# Changing a minibinder against an Oscillochloridaceae transcriptional regulator

The most distinctive residue at this site was a loop phenylalanine flanked by two aspartates, a greasy ring with a negative charge on either side. It belonged to the target, a transcriptional regulator from Oscillochloridaceae, of which this sequence may be just one domain.

Target: MQKTRLKLVTIITEAILEDRMVRELKQLGVRGYTVTGEVRGEGTRGLPTVDFDGQSVRIETLVGHELADQIMAYVAENYFADYAVIVYSLDAEVLRSEKYL

Starting binder: SLEEAAKDPESFFRYFEALMKRLARKGGADEKDVEELFRRVLAKEERIFRKHGEPLVKIMEIIEKKLESGSKEQLARLNRKVMARLEKYARR

Folding the sequences together gives this model.
Amino acid sequence: MQKTRLKLVTIITEAILEDRMVRELKQLGVRGYTVTGEVRGEGTRGLPTVDFDGQSVRIETLVGHELADQIMAYVAENYFADYAVIVYSLDAEVLRSEKYL
Amino acid sequence: SLEEAAKDPESFFRYFEALMKRLARKGGADEKDVEELFRRVLAKEERIFRKHGEPLVKIMEIIEKKLESGSKEQLARLNRKVMARLEKYARR
């Protein structure tokens, strides 16, 4: 069984941004993602929680290296100035990688 | 309705201002502070609508829901947070 190296890209942002962020990720070519709602926390680096009765959401996607870089750049260019957003990537190994590429 | 108001920037921000006045009133805040802020928001309505319109629709939906069932303290807190967000967007 062959392992494939991908990037797990994680975006933590305001719940009011979820729908827009997901649409934009799809436009960049993301094929699959998960959303975890009701994320809470206190971060030493300013967890992006703006409480409008909403909470932060965590959006995760497994992508190739180039798309991960594109997502990171897109979020930095379009979100960092105006919104509470954290984005990072981790190295991951996956099975059945053909569903993510 | 919010859907009808979201079709152009002027209608959007007029509806938003009316909603914020209701929020301020029920939360015990001064509606004149809303009026002063929305004069600045309307001066930049096209930019703010283009950059932030979609998340602002989500904020207005939260306000509408909270107006139906929120306590005075919950409404006051929501008012302060939304006013601060709009002040940030108008600060250019």

Binder helices 3 and 4 surrounded that phenylalanine, target F52, and also reached the target's I16–R23 stretch and D82/Y83 loop. All structures and binding changes here were computed by a model, not measured. Each design was made from, and compared with, the best one so far, called the reference.

## Design 1: R39A/Y89F

Binder R39, in helix 3, had no lasting target contact, while Y89, in helix 4, only grazed target D82 and Y83. The pair seemed to help predicted binding and became the reference.

F89 settled against target Y83, binder R92 gained a hydrogen bond to the target's A81 backbone, and A39 stayed unengaged. Dropping the hydroxyl may have let the rings pack better, though neither change was tested alone.

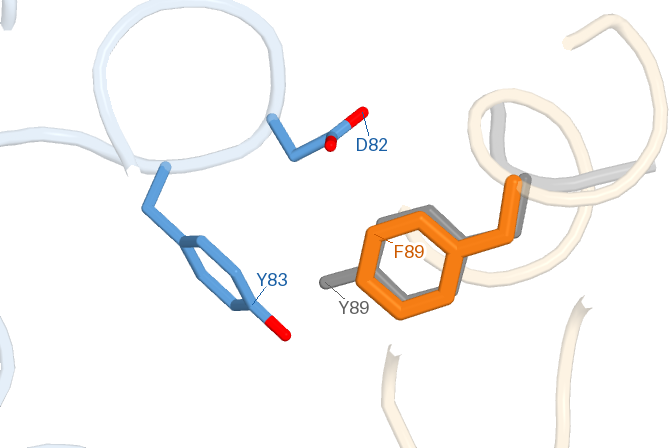
Y89F beside target D82 and Y83, with the old side chain gray, the new one orange and target residues blue. Only one of the repeated predictions is pictured each time, with dashes for its possible hydrogen bonds; some don't hold up in repeat predictions, and the text doesn't count them.

## Design 2: K58D/K66Y

In binder helix 3, K58 lay against target I16 and paired with D19, while K66 paired with target D53. Predicted binding went down sharply.

The model could not place this binder reliably, leaving no contacts to interpret. Removing two positive charges and putting an acid opposite target D19 plausibly spoiled the charge match.

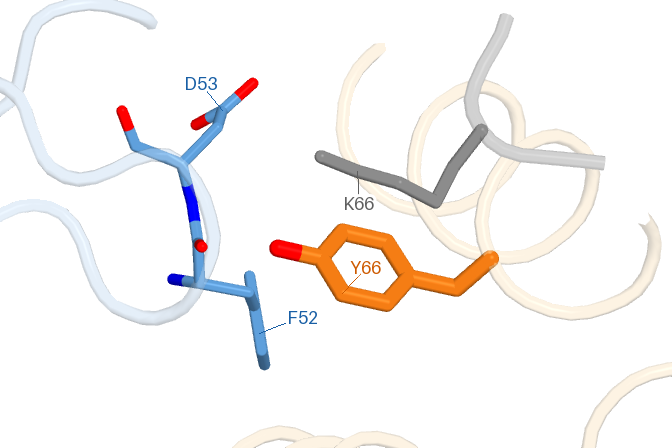
K66Y with target F52 and D53.

## Design 3: E36R/K88H

Binder E36, in helix 3, made no consistent target contact, and K88, in helix 4, rested on target D82. In predicted binding this was an improvement, and both changes were carried forward.

H88 kept that packing and hydrogen-bonded to target D82 and the A81 backbone, while binder R92 lost its bond to A81. Binder F89 now touched target D82 too. The compact, polar histidine ring probably suited this loop, although R36, still unengaged, could have contributed indirectly.

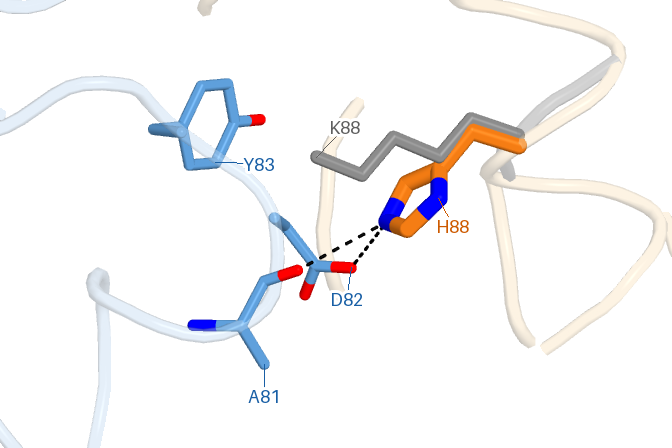
K88H with target A81, D82 and Y83.

## Design 4: E54N/I62R

In binder helix 3, E54 leaned on target R20 and formed a salt bridge with R23, while I62 touched target F52. The changes seemed to hurt modelled binding.

N54 hydrogen-bonded to target D19. R62 reached target I16, paired with D51 and D53, and hydrogen-bonded to Q55. Polar groups must shed water to interact, so these contacts may not have repaid the lost salt bridge and hydrophobic packing.

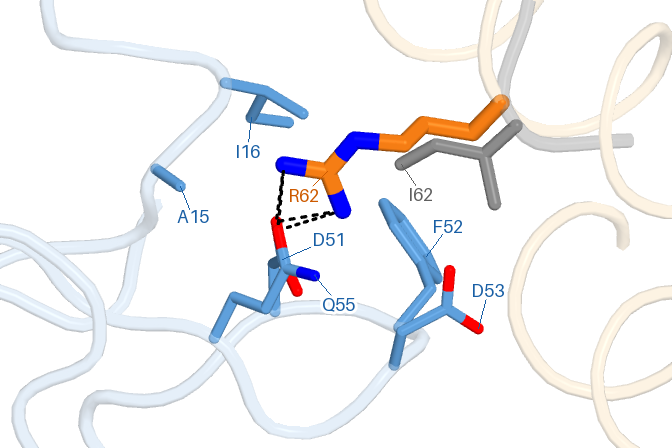
I62R with target I16, D51, F52, D53 and Q55.

## Design 5: K58R/L78V

Binder K58 contacted target I16 and D19, and L78, in helix 4, sat against target F52. Computed binding went down.

R58 kept the I16 contact and D19 salt bridge but no longer packed against that aspartate. V78 hardly reached target F52, suggesting that valine was too short, though the bulkier arginine may also have cost something.

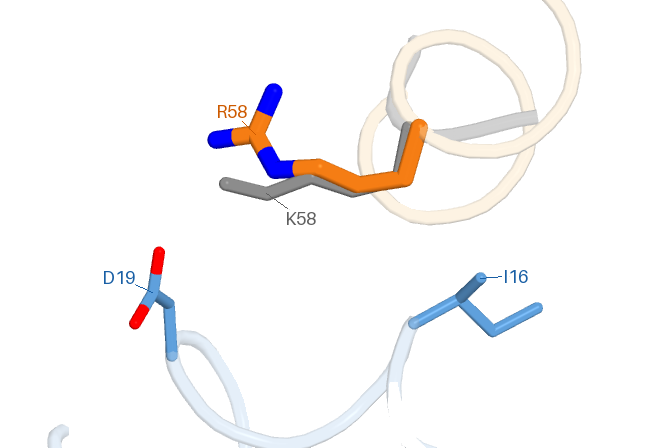
K58R with target I16 and D19.

## Design 6: F12M/L37V

Neither binder F12, in helix 2, nor L37, in helix 3, held a target contact. The prediction was neither a gain nor a loss, so the reference stood.

The replacements also stayed off the interface, which probably explained the tolerance. Binder I62 picked up a contact with target D53 without evident benefit.

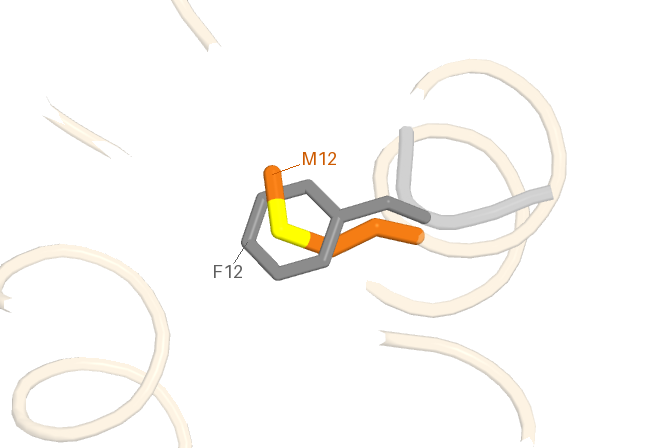
F12M, with no target residue near enough to draw.

## Design 7: K51Y/E54D

Binder K51, in helix 3, paired with target D82 and made a backbone hydrogen bond to target R20. Binder E54 engaged target R20 and R23. In the model, this combination appeared to weaken binding.

Y51 kept only the backbone bond. D54 still paired with target R23, but both it and binder P55 lost their packing against R20. Aspartate may have offered the charge without the reach, though the tyrosine's share was unresolved.

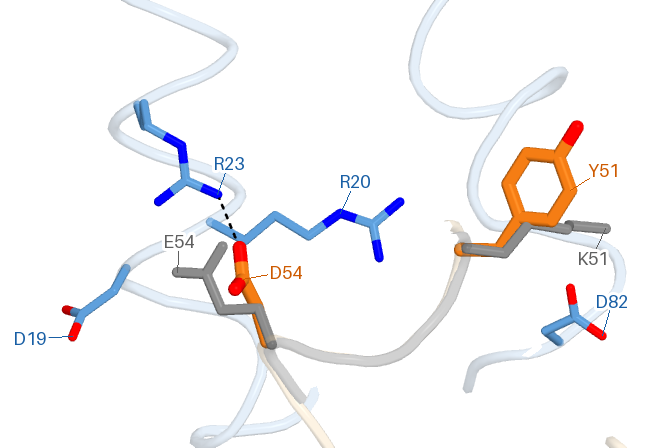
K51Y/E54D with target D19, R20, R23 and D82.

## Design 8: L78F/R85M

Binder L78 and R85, both in helix 4, touched target F52, and R85 also paired with target E14. Predicted binding fell steeply.

Both replacements still touched target F52, and M85 added T49, but the E14 salt bridge vanished. Binder P55 also lost target R20 and Y83. The missing charge, a shift forced by the larger ring, or both could have been responsible.

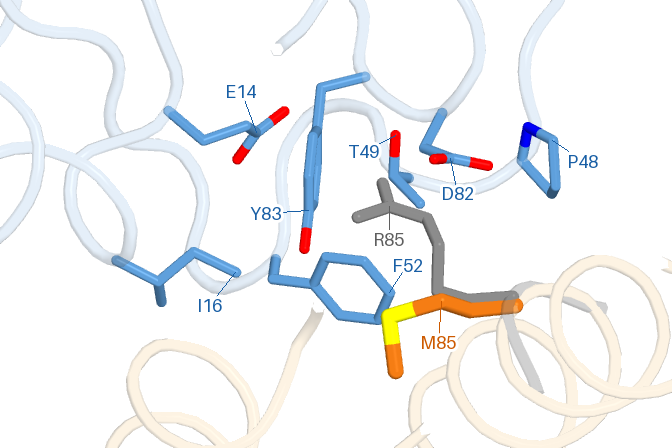
R85M with nearby target residues, including E14, T49 and F52.

## Design 9: K26E/K51E

Binder K26, in helix 2, had no regular target partner, while K51 bonded to target R20 and D82. Expected binding was about level with the reference, which was retained.

E26 stayed unengaged, and E51 kept the backbone bond to target R20 but lost the D82 salt bridge. Tolerating even a charge reversal suggested that this bridge mattered little, pointing to E54D or tyrosine's bulk in design 7.

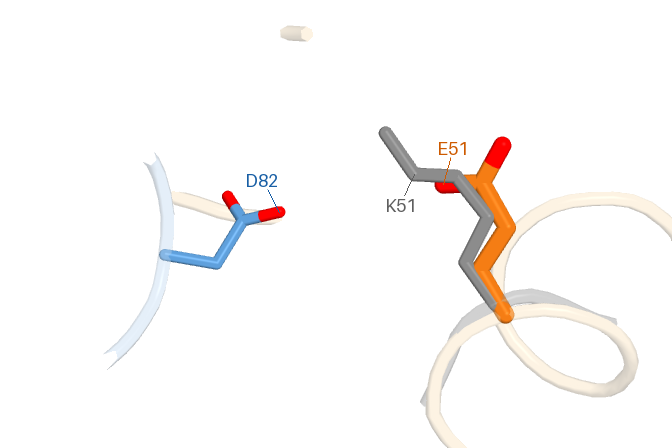
K51E with target D82.

## Design 10: E61Q/K65R

Binder E61 and K65, in helix 3, had no persistent target contacts. Changing them seemed not to matter for predicted binding, and neither change was kept.

R65 formed a salt bridge with target D53, which binder I62 now touched as well. The added contacts did not explain the flat result.

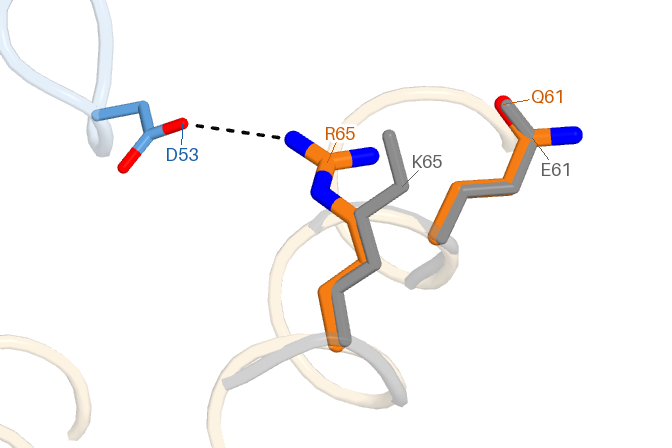
E61Q/K65R with target D53.

## Design 11: E54R/L78K

Binder E54 touched target R20 and paired with R23, while L78 lay against target F52. Modelled binding went down a long way.

R54 paired with target D19 but sat near the like-charged R23. K78 still touched target F52, bonded to its backbone and paired with D53. Meanwhile, binder K58 and K66 lost their bridges to those same aspartates, and R85 came off target F52. The new charges apparently displaced existing partners while adding repulsion.

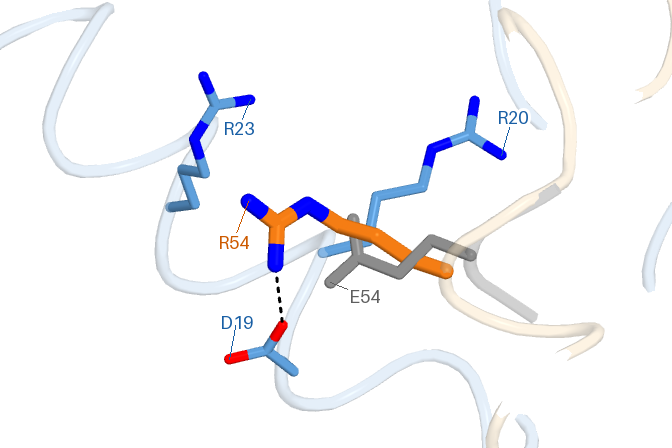
E54R with target D19, R20 and R23.

## Design 12: I62A/K66Y

Binder I62 rested on target F52, and K66 paired with target D53. In predicted binding, this was a large step backward.

A62 only brushed target V50, and Y66 found no stable partner. Binder P55 and R85 lost their packing against target R20 and F52, respectively. Removing hydrophobic bulk and a neighboring charge pair together probably loosened the hold on the loop.

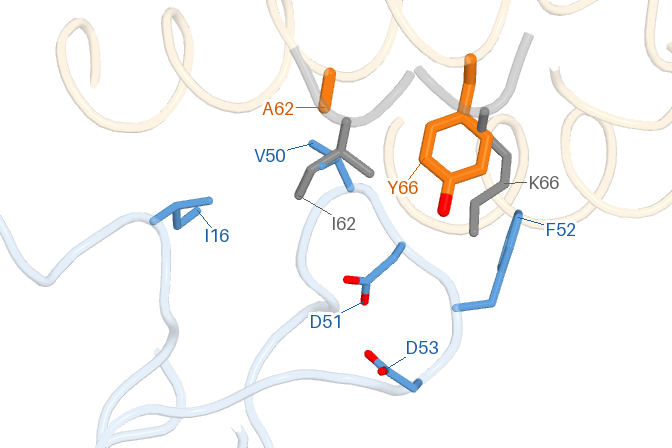
I62A/K66Y with target I16, V50, D51, F52 and D53.

## Design 13: H52Y/L78F

Binder H52, in helix 3, nestled against target D82 and Y83 and hydrogen-bonded to the latter. Binder L78 touched target F52. The pair seemed to hurt computed binding badly.

Y52 bonded to target D82 and left Y83, while F78 contacted target D51 and F52. Binder I59 traded target F52 for V50, and binder K51 and P55 lost target R20. The larger rings likely pushed helix 3 out of position.

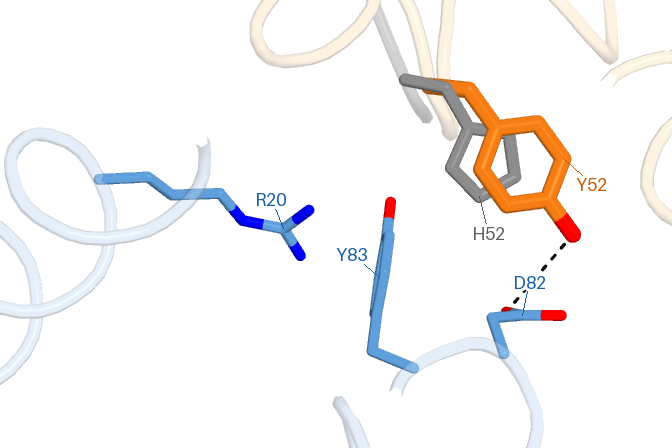
H52Y with target R20, D82 and Y83.

## Design 14: K58V/R92Y

Binder K58 engaged target I16 and D19, and R92, in the terminal loop, paired with target D82. Predicted binding dropped heavily.

No dependable bound arrangement emerged. As in design 2, two positive partners for target aspartates were gone, including K58, which implicated that lysine without isolating it.

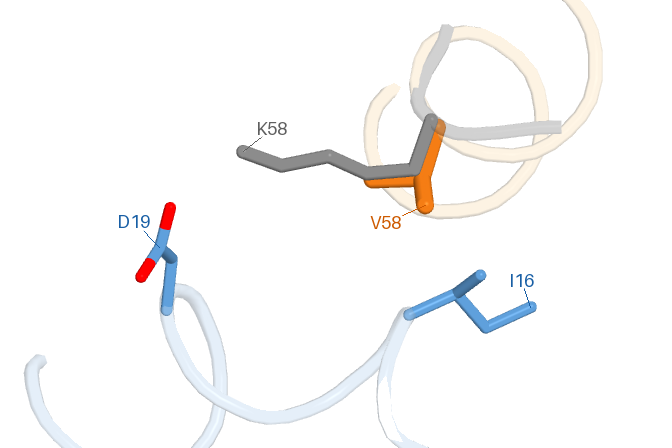
K58V laid onto the reference's pose, with target I16 and D19.

## Design 15: K51F/E54Q

Binder K51 bonded to target R20 and D82, and E54 engaged target R20 and R23. Expected binding fell far behind the reference.

F51 kept only the backbone bond, Q54 merely skimmed the target helix, and binder P55 lost target R20. Since design 9 had tolerated losing K51, the likelier causes were the missing charge at 54 or an aromatic ring at 51.

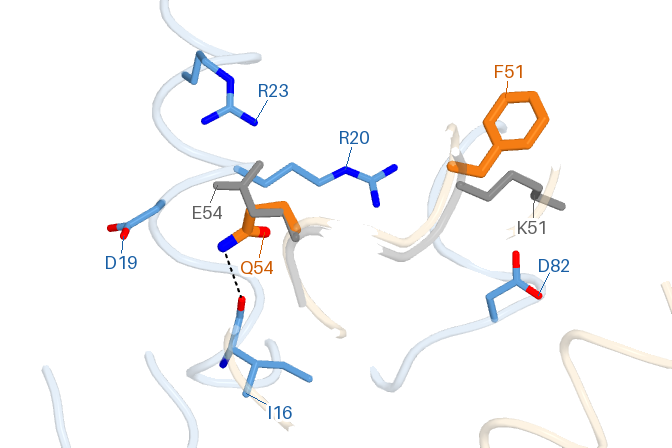
K51F/E54Q with target I16, D19, R20, R23 and D82.

## Design 16: H52Y/H88R

Both binder histidines held one target loop, H52 at D82 and Y83, and H88 at A81 and D82. Replacing them appeared to damage predicted binding severely.

Y52 still packed there, but its hydrogen bond moved from target Y83 to D82, and R88 made no lasting contact. Binder K51 and P55 lost target R20, as in design 13, suggesting that tyrosine fitted poorly. Losing H88's bonds probably added to the cost.

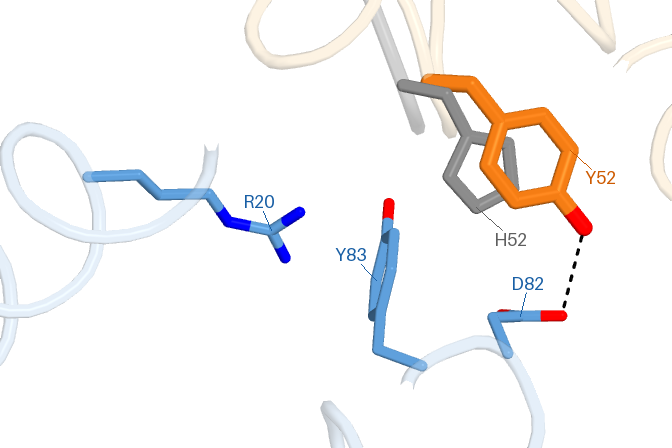
H52Y with target R20, D82 and Y83.

## Design 17: K66Q/K81R

Binder K66 paired with target D53, and K81, in helix 4, lay along target F52. Computed binding went down.

Q66 scarcely reached target D53, while R81 kept target F52 and added a hydrogen bond to the D51 backbone. The lost salt bridge was a plausible cause, consistent with both K66Y designs, although K66 was never changed alone.

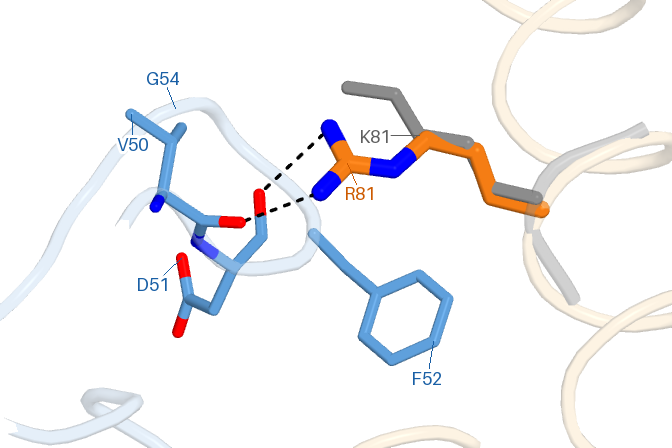
K81R with target V50, D51, F52 and G54.

## What this target wants from a binder

The best overall was design 3, carrying E36R/R39A/K88H/Y89F, with predicted binding far better than the start.

Final binder: SLEEAAKDPESFFRYFEALMKRLARKGGADEKDVERLFARVLAKEERIFRKHGEPLVKIMEIIEKKLESGSKEQLARLNRKVMARLEHFARR

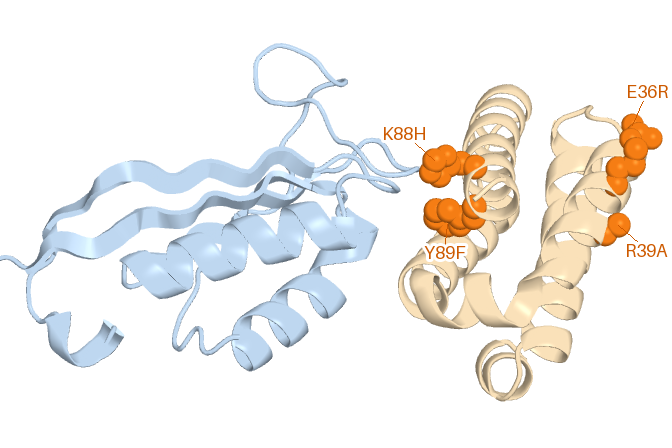
The final complex, with the target pale blue, the binder pale orange and side chains that differ from the start as orange spheres.

The predictions favored surrounding target F52 with medium-sized aliphatic side chains, binder I59, I62, L78 and V82, backed by K81 and R85. Around that patch they favored matched charges: binder E54 opposite target R23, and binder K58, K66 and R85 opposite target D19, D53 and E14. At the target's A81–Y83 loop, they favored hydrogen-bonding histidines at binder positions 52 and 88 and phenylalanine at 89, with P55 seated between target Y83 and the I16–R20 stretch.

The model disfavored designs that shrank or charged binder I62 or L78, put larger rings at 52 or 78, placed aromatics at 51, shortened E54, or removed the matched charges. It tolerated glutamate at 51 and the changes tried at 61 and 65, and extra salt bridges did not reliably help. Because every design combined changes, these preferences for individual positions remained inferences.